Researcher: The target is a DUF5063 domain-containing protein from Gammaproteobacteria: MSRKKPTRRRVRYQDPLETRFSGAVTDFCRLVEEYESFGNDGKAWLHRVGSIMQTLEQQIQPLMPYGTAEAEYSMLQDLEGRFALYQRLKSFLGPFDDYWSEGDLEAGDGLKTGSLADDITDVYFDLKRGLNLYREGPGQEASALSLWVFSYRIHWEQHLRDATKQLFEFRIAS

The starting design is a 71-residue minibinder: MITVRFRGREYEVELEDEMVVELRRIDGTLYVIIAVDRELVPIVLSDLEDYEVVEAVEMRDRTLARLRRKA

Co-folded model of the target and the binder:
């Protein structure tokens, strides 16, 4: 029996879901980096942030099976930047920053306080690290995806969900 | 540069004149948490006698503090 082996040809497909997610990450990171362009209009900025955060939550979900359990990630990374951005966003947001929410009954929490500057800062740095890796080019996109998924599970998921819930309620309450 | 003993090993920790670190309270004692050689090495804050805490922020996941070497 004679079979002709096909020539090995690797065509790298960009997954449309991955491409959409990286685009949303790009938009989010730019919006955060350029917060000063909104002047004193923290409400308009938060409206845009909330919209992108909803998109991020929706778009990360189908990517979750592709992340590995291990990624090069540490919460001790970027501490100077996290400290500085938090303080800048807290000042920029002023009275819009702090919020109260009911705790998770499964965790036994009561009322808890949150900070949009806190949530946005930590989502930003976790996503930006993956974005920088993604932009290094071919061969790094899988590593970026694994970093995003791993850090989602252990860190930015809760920040994203809490911020998104607060920003939805912010729009409703006016 | 200081030498810190942790879990029976010695680490040489390079400390800047001014830096942002994580503070963590464990059993009533405050520690500075530093990444050294891919490990998280705790240093008792009060053992850093040459440093003062300039500012600290309580974030949800942790306390971050700016330390500055005393003049």
């Amino acid at each position: 029996m004679s079979r002709k082996k096909p020539t090995r040809r690797r065509v790298r497909y960009q997954d449309p879901l991955e491409t959409r997610f990286s685009g949303a990450v790009t938009d989010f990171c730019r919006l955060v980096e350029e917060y000063e362009s909104f002047g004193n209009d923290g409400k308009a900025w938060l409206h845009r942030v909330g919209s992108i955060m909803q998109t991020l939550e929706q778009q990360i979900q189908p990517l979750m099976p592709y992340g590995t359990a291990e990624a090069e990630y540490s919460m001790l990374q970027d501490l100077e930047g996290r400290f500085a951005l938090y303080q800048r966003l807290k000042s920029f947001l002023g009275p819009f920053d702090d919020y109260w929410s009911e705790g998770d009954l499964e965790a036994g929490d009561g009322l808890k306080t949150g900070s949009l500057a806190d949530d946005i800062t930590d989502v930003y740095f976790d996503l930006k690290r993956g974005l920088n890796l993604y932009r290094e080019g071919p061969g790094q996109e899988a590593s970026a995806l694994s970093l995003w998924v791993f850090s989602y599970r252990i860190h930015w998921e809760q920040h994203l969900r809490d911020a998104t819930k607060q920003l939805f309620e912010f729009r409703i309450a006016s | 540069m200081i030498t810190v003993r942790f879990r029976g090993r010695e680490y040489e920790v390079e400390l800047e004149d001014e830096m942002v670190v994580e503070l963590r309270r464990i059993d009533g004692t405050l520690y500075v948490i530093i990444a050294v050689d891919r490990e998280l090495v705790p240093i008792v804050l009060s053992d850093l006698e040459d440093y003062e805490v300039v500012e600290a922020v309580e974030m949800r996941d942790r306390t971050l503090a700016r330390l500055r070497r005393k003049a």

Where does it sit?

Modeller: Its strands cover the target's hydrophobic L76, L79, F83 and Y86, while a binder loop reaches the target's acidic D118, D119, D122 and D162. All structures and outcomes here are computed, with no assay behind them.

Researcher: Binder V57, in strand 6, packs against target F83, Y86 and Q87. Is the V57I version a better binder than the start?

Modeller: Yes, it is predicted to be better and becomes the running best. Isoleucine touches F83 and Y86, though not Q87. Its extra carbon probably fills space beside the rings.

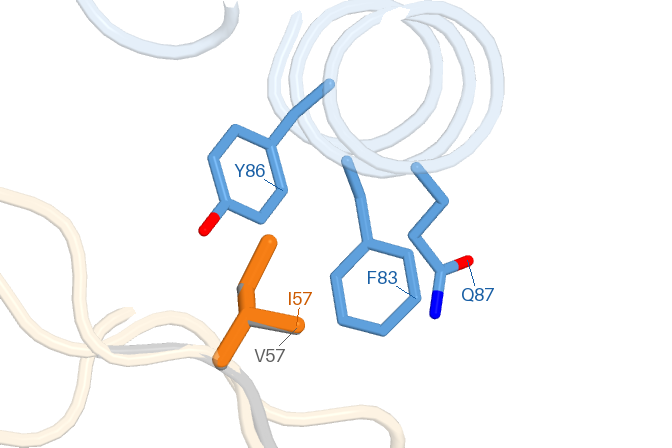
V57I with target F83, Y86 and Q87, showing the old side chain in gray, the new in orange and target residues in blue. Throughout, dashed lines are the polar contacts of just the one model drawn; the text goes by what most predictions agree on, which may be fewer bonds.

Researcher: Binder E22, in strand 3, rests on target L76. Evaluate E22M: better, worse or equivalent?

Modeller: Better, by prediction, so it carries forward. Methionine still meets L76, plausibly suiting leucine better than a carboxylate does. Elsewhere, binder I57 gains contact with target Q87, and binder R62 gains a salt bridge to target D122 and a hydrogen bond to target H155.

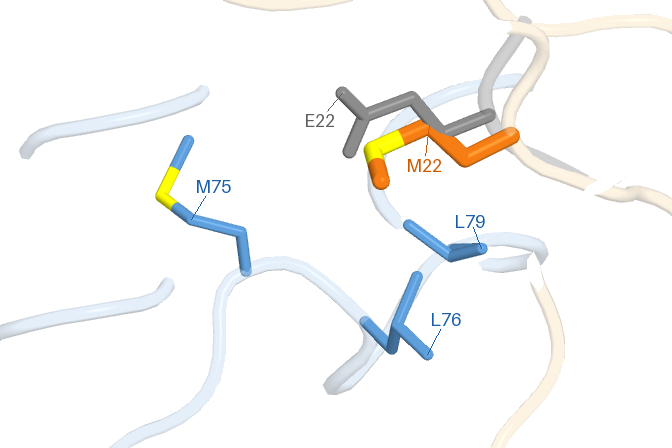
E22M with target M75, L76 and L79.

Researcher: Binder I57 now touches target F83, Y86 and Q87. Following I57A, how does binding compare with the running best?

Modeller: It is expected to be worse. Alanine reaches both rings but loses Q87, and likely buries less surface.

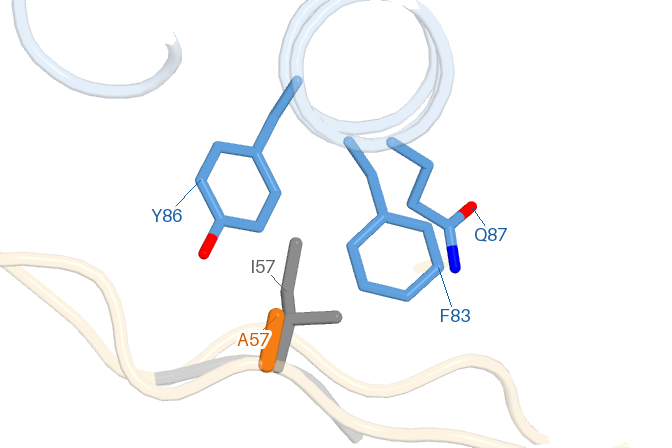
I57A with target F83, Y86 and Q87.

Researcher: Binder M22 lies against target L76. Would M22I mature affinity?

Modeller: No, it erodes predicted affinity. Isoleucine touches target L76 and L79, but binder L64 loses L79, and binder R62 loses hydrogen bonds to target H155 and the M75 backbone. The branched side chain may shift the surrounding fit.

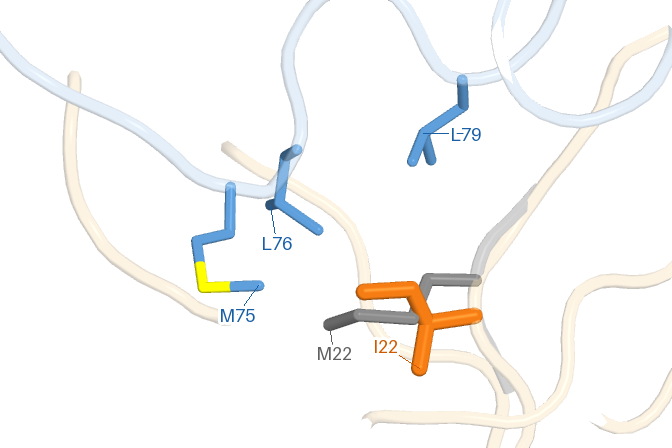
M22I with target M75, L76 and L79.

Researcher: Binder A35, in strand 4, grazes target L76. Does the A35E mutant beat the running best?

Modeller: No, they are predicted to be on par, so alanine stays. Glutamate only skims target S74 and L76, probably leaving its charge in water.

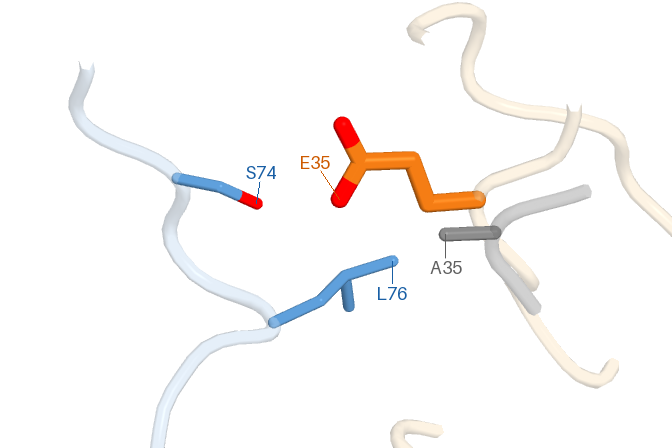
A35E with target S74 and L76.

Researcher: Binder M19, in strand 3, hardly reaches target E80. How do you rate M19Q?

Modeller: Equivalent in the prediction, and it is not kept. Glutamine's contact with E80 is just as marginal, suggesting neither side chain contributes much.

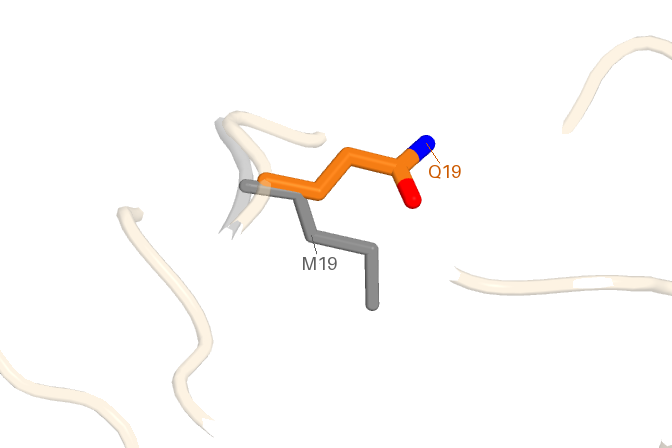
M19Q, with no target residue close enough to draw.

Researcher: Binder E55, in strand 6, leans on target F83 and hydrogen-bonds to target Q87. How does binding compare after E55I?

Modeller: Modelled binding is worse. Isoleucine keeps F83 but cannot make the hydrogen bond, and binder I57 also loses Q87. That amide seems to want a polar partner.

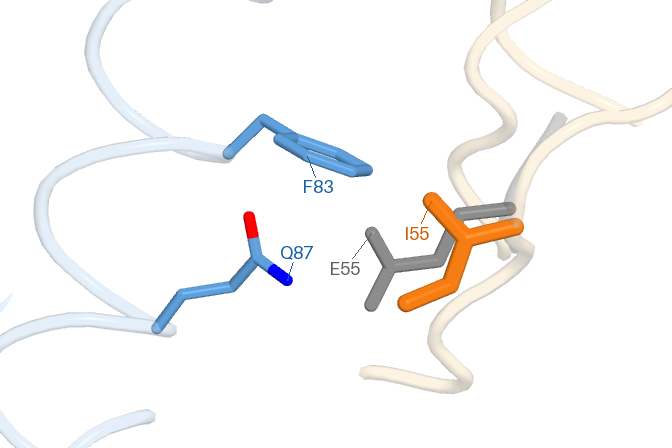
E55I with target F83 and Q87.

Researcher: Binder A65, in strand 7, just brushes target F83. Is A65L affinity-maturing?

Modeller: No, predicted affinity falls sharply, and the mutant cannot be placed reliably on the target. Leucine may be too bulky for the local packing, though no contacts are available to confirm that.

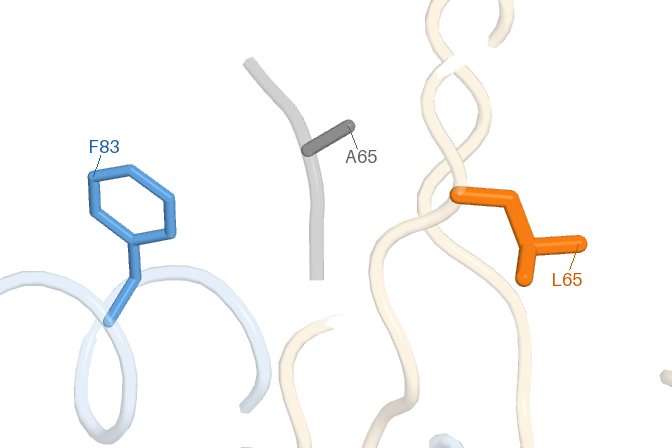
A65L laid onto the earlier design's pose, with target F83.

Researcher: Returning to binder I57, against target F83, Y86 and Q87, is the I57F version better?

Modeller: No, it is predicted to be poorer. Phenylalanine keeps all three contacts, but binder L64 loses target L79. The larger ring may nudge the neighbouring strand away.

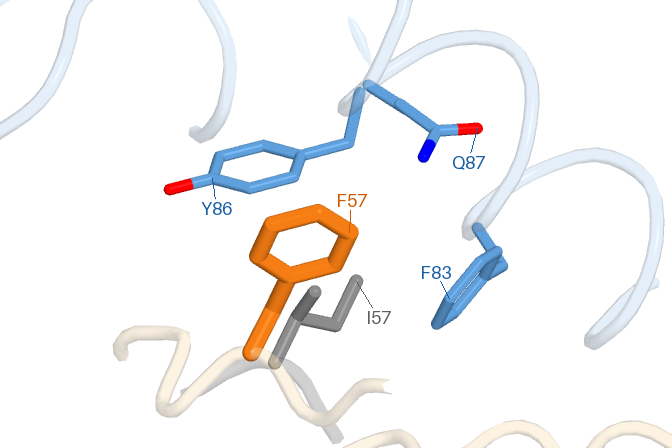
I57F with target F83, Y86 and Q87.

Researcher: Evaluate I57R, which replaces the same isoleucine on those three target residues.

Modeller: A far worse binder by prediction, with no dependable bound arrangement. A long, charged side chain probably fits badly in this largely nonpolar spot.

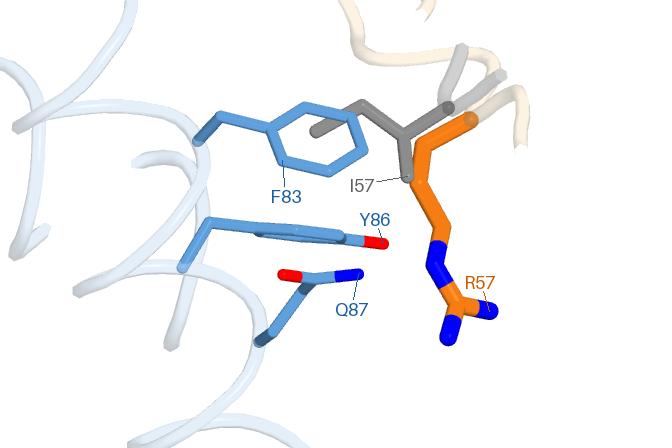
I57R with target F83, Y86 and Q87.

Researcher: Binder M59, in a loop, contacts target Y86, D118 and T121. Following M59L, how does the binder compare?

Modeller: It is expected to bind worse. Leucine retains Y86 and D118 but misses T121, and binder I57 loses target Q87. Methionine's reach and flexibility likely matter.

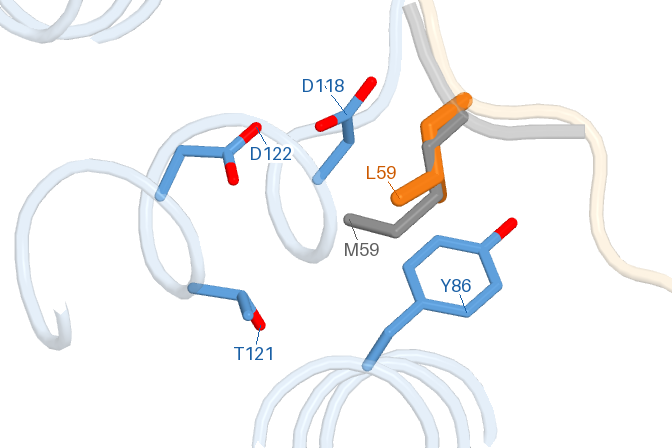
M59L with target Y86, D118, T121 and D122.

Researcher: Binder R60, in that loop, forms salt bridges with target D119 and D162, rests against H159 and has a backbone hydrogen bond to D118. Would R60S mature affinity?

Modeller: No, computed affinity drops steeply, and no trustworthy placement emerges. Serine is short and neutral, so losing both salt bridges is the likely cause.

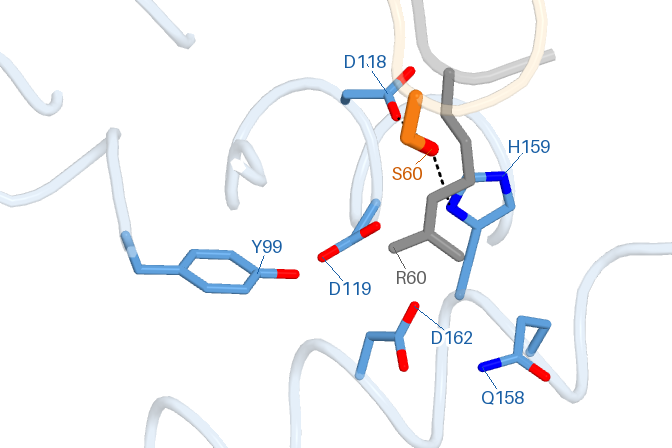
R60S with target residues including D118, D119, H159 and D162.

Researcher: Binder L45, in another loop, has no consistent target contact. Is the L45E version better?

Modeller: No, it is predicted to be far poorer. Glutamate makes no consistent contact either, while binder I33 loses target L76. That hardly explains so large a drop; perhaps the charge disturbs the binder's own fold.

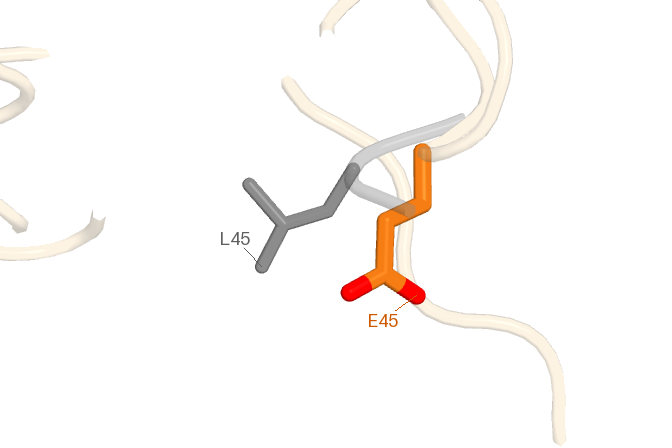
L45E, with no target residue near enough to show.

Researcher: Binder R66, in strand 7, forms a salt bridge with target E80. Is R66K better, worse or equivalent?

Modeller: Equivalent as modelled, so arginine stays. Lysine gives up the bridge and lies against target F83, which may compensate.

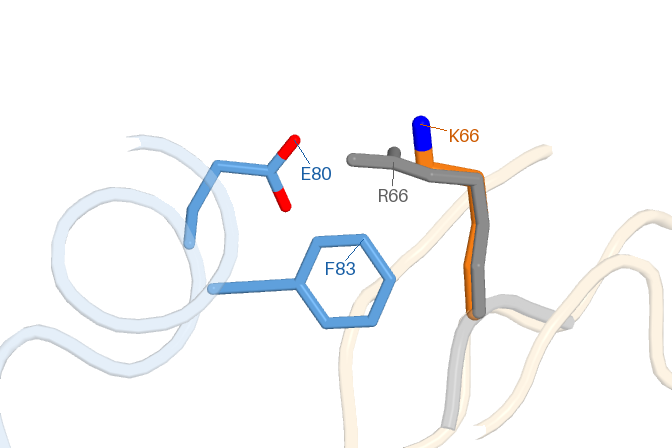
R66K with target E80 and F83.

Researcher: Binder L40, in strand 5, touches target L76. After L40E, how does binding compare?

Modeller: The mutant is predicted to bind better and becomes the running best. Glutamate still touches L76, so the contacts don't explain the gain. Possibly its carbon stem does the packing while its charge stays in water.

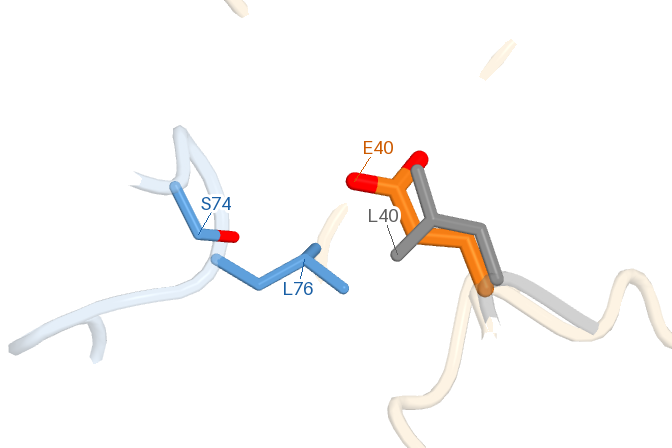
L40E with target S74 and L76.

Researcher: Binder I57 still sits on target F83, Y86 and Q87. Would I57G count as affinity-maturing?

Modeller: No, expected affinity declines. Glycine only grazes F83, and binder R62 loses its hydrogen bond to target H155. Removing the side chain probably leaves a gap and loosens the strand.

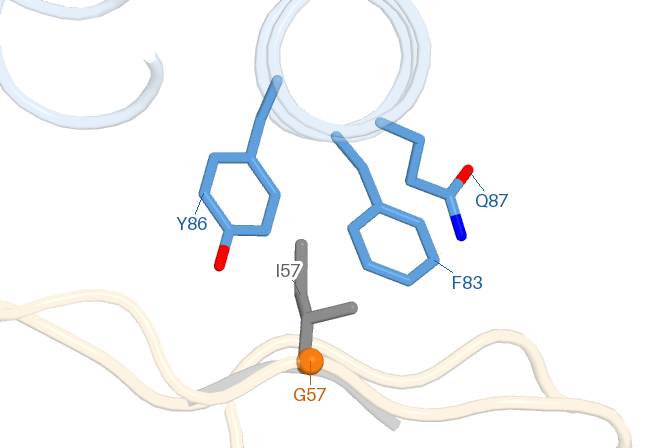
I57G with target F83, Y86 and Q87.

Researcher: Binder R60 still bridges target D119 and D162 and contacts D118 and H159. Is the R60Y version better than the running best?

Modeller: No, it is predicted to be much poorer. Tyrosine keeps H159 and the backbone bond to D118, but neither salt bridge. Binder I57, D61 and R62 also lose packing against target Q87, M75 and R82, respectively. Bulk apparently cannot replace positive charge.

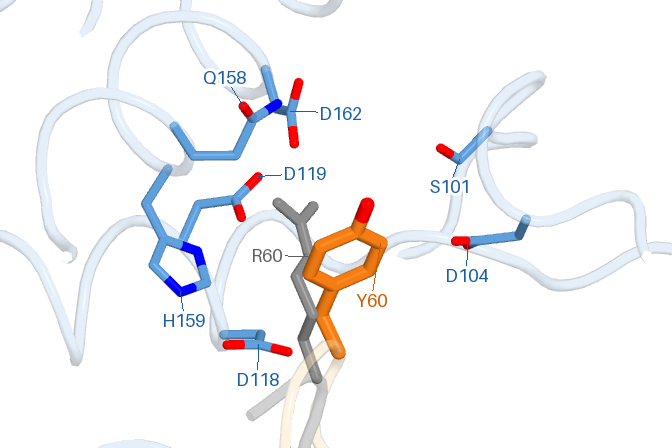
R60Y with target residues including D118, D119, H159 and D162.

Researcher: Which design is best overall?

Modeller: V57I/E22M/L40E, predicted to bind far better than the start: MITVRFRGREYEVELEDEMVVMLRRIDGTLYVIIAVDREEVPIVLSDLEDYEVVEAIEMRDRTLARLRRKA

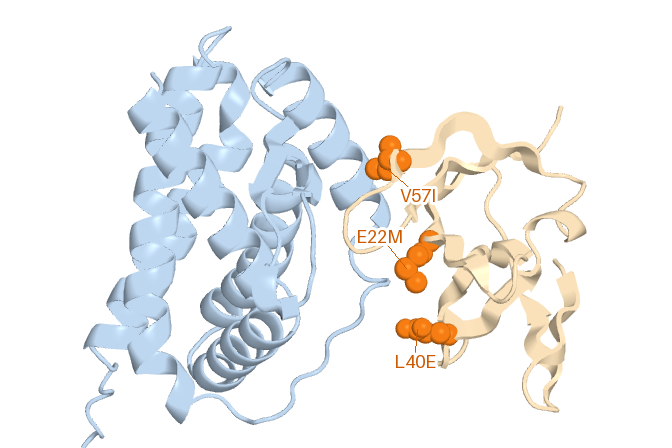
The final complex, with the target pale blue, the binder pale orange and side chains that differ from the start as orange spheres.

Researcher: What does this target want from a binder?

Modeller: The predictions favor well-fitted hydrophobic packing with specific polar partners alongside. On the binder, that means isoleucine at 57 against target F83 and Y86, methionine at 22 against target L76, and methionine at 59 reaching target T121. Binder V20 and L64 also cover target L79 and F83, though no mutant probes them.

For the binder's polar positions, they favor arginine at 60 between target D119 and D162, glutamate at 55 bonding to target Q87, and glutamate over leucine at 40. Positions 19, 35 and 66 each tolerate the one substitution tried.

They argue against shrinking or overfilling binder position 57, or putting branched hydrophobic residues at 22, 55 or 59. The largest predicted losses come with arginine at 57, a neutral residue at 60, leucine at 65 and glutamate at 45, so even positions with little target contact need care.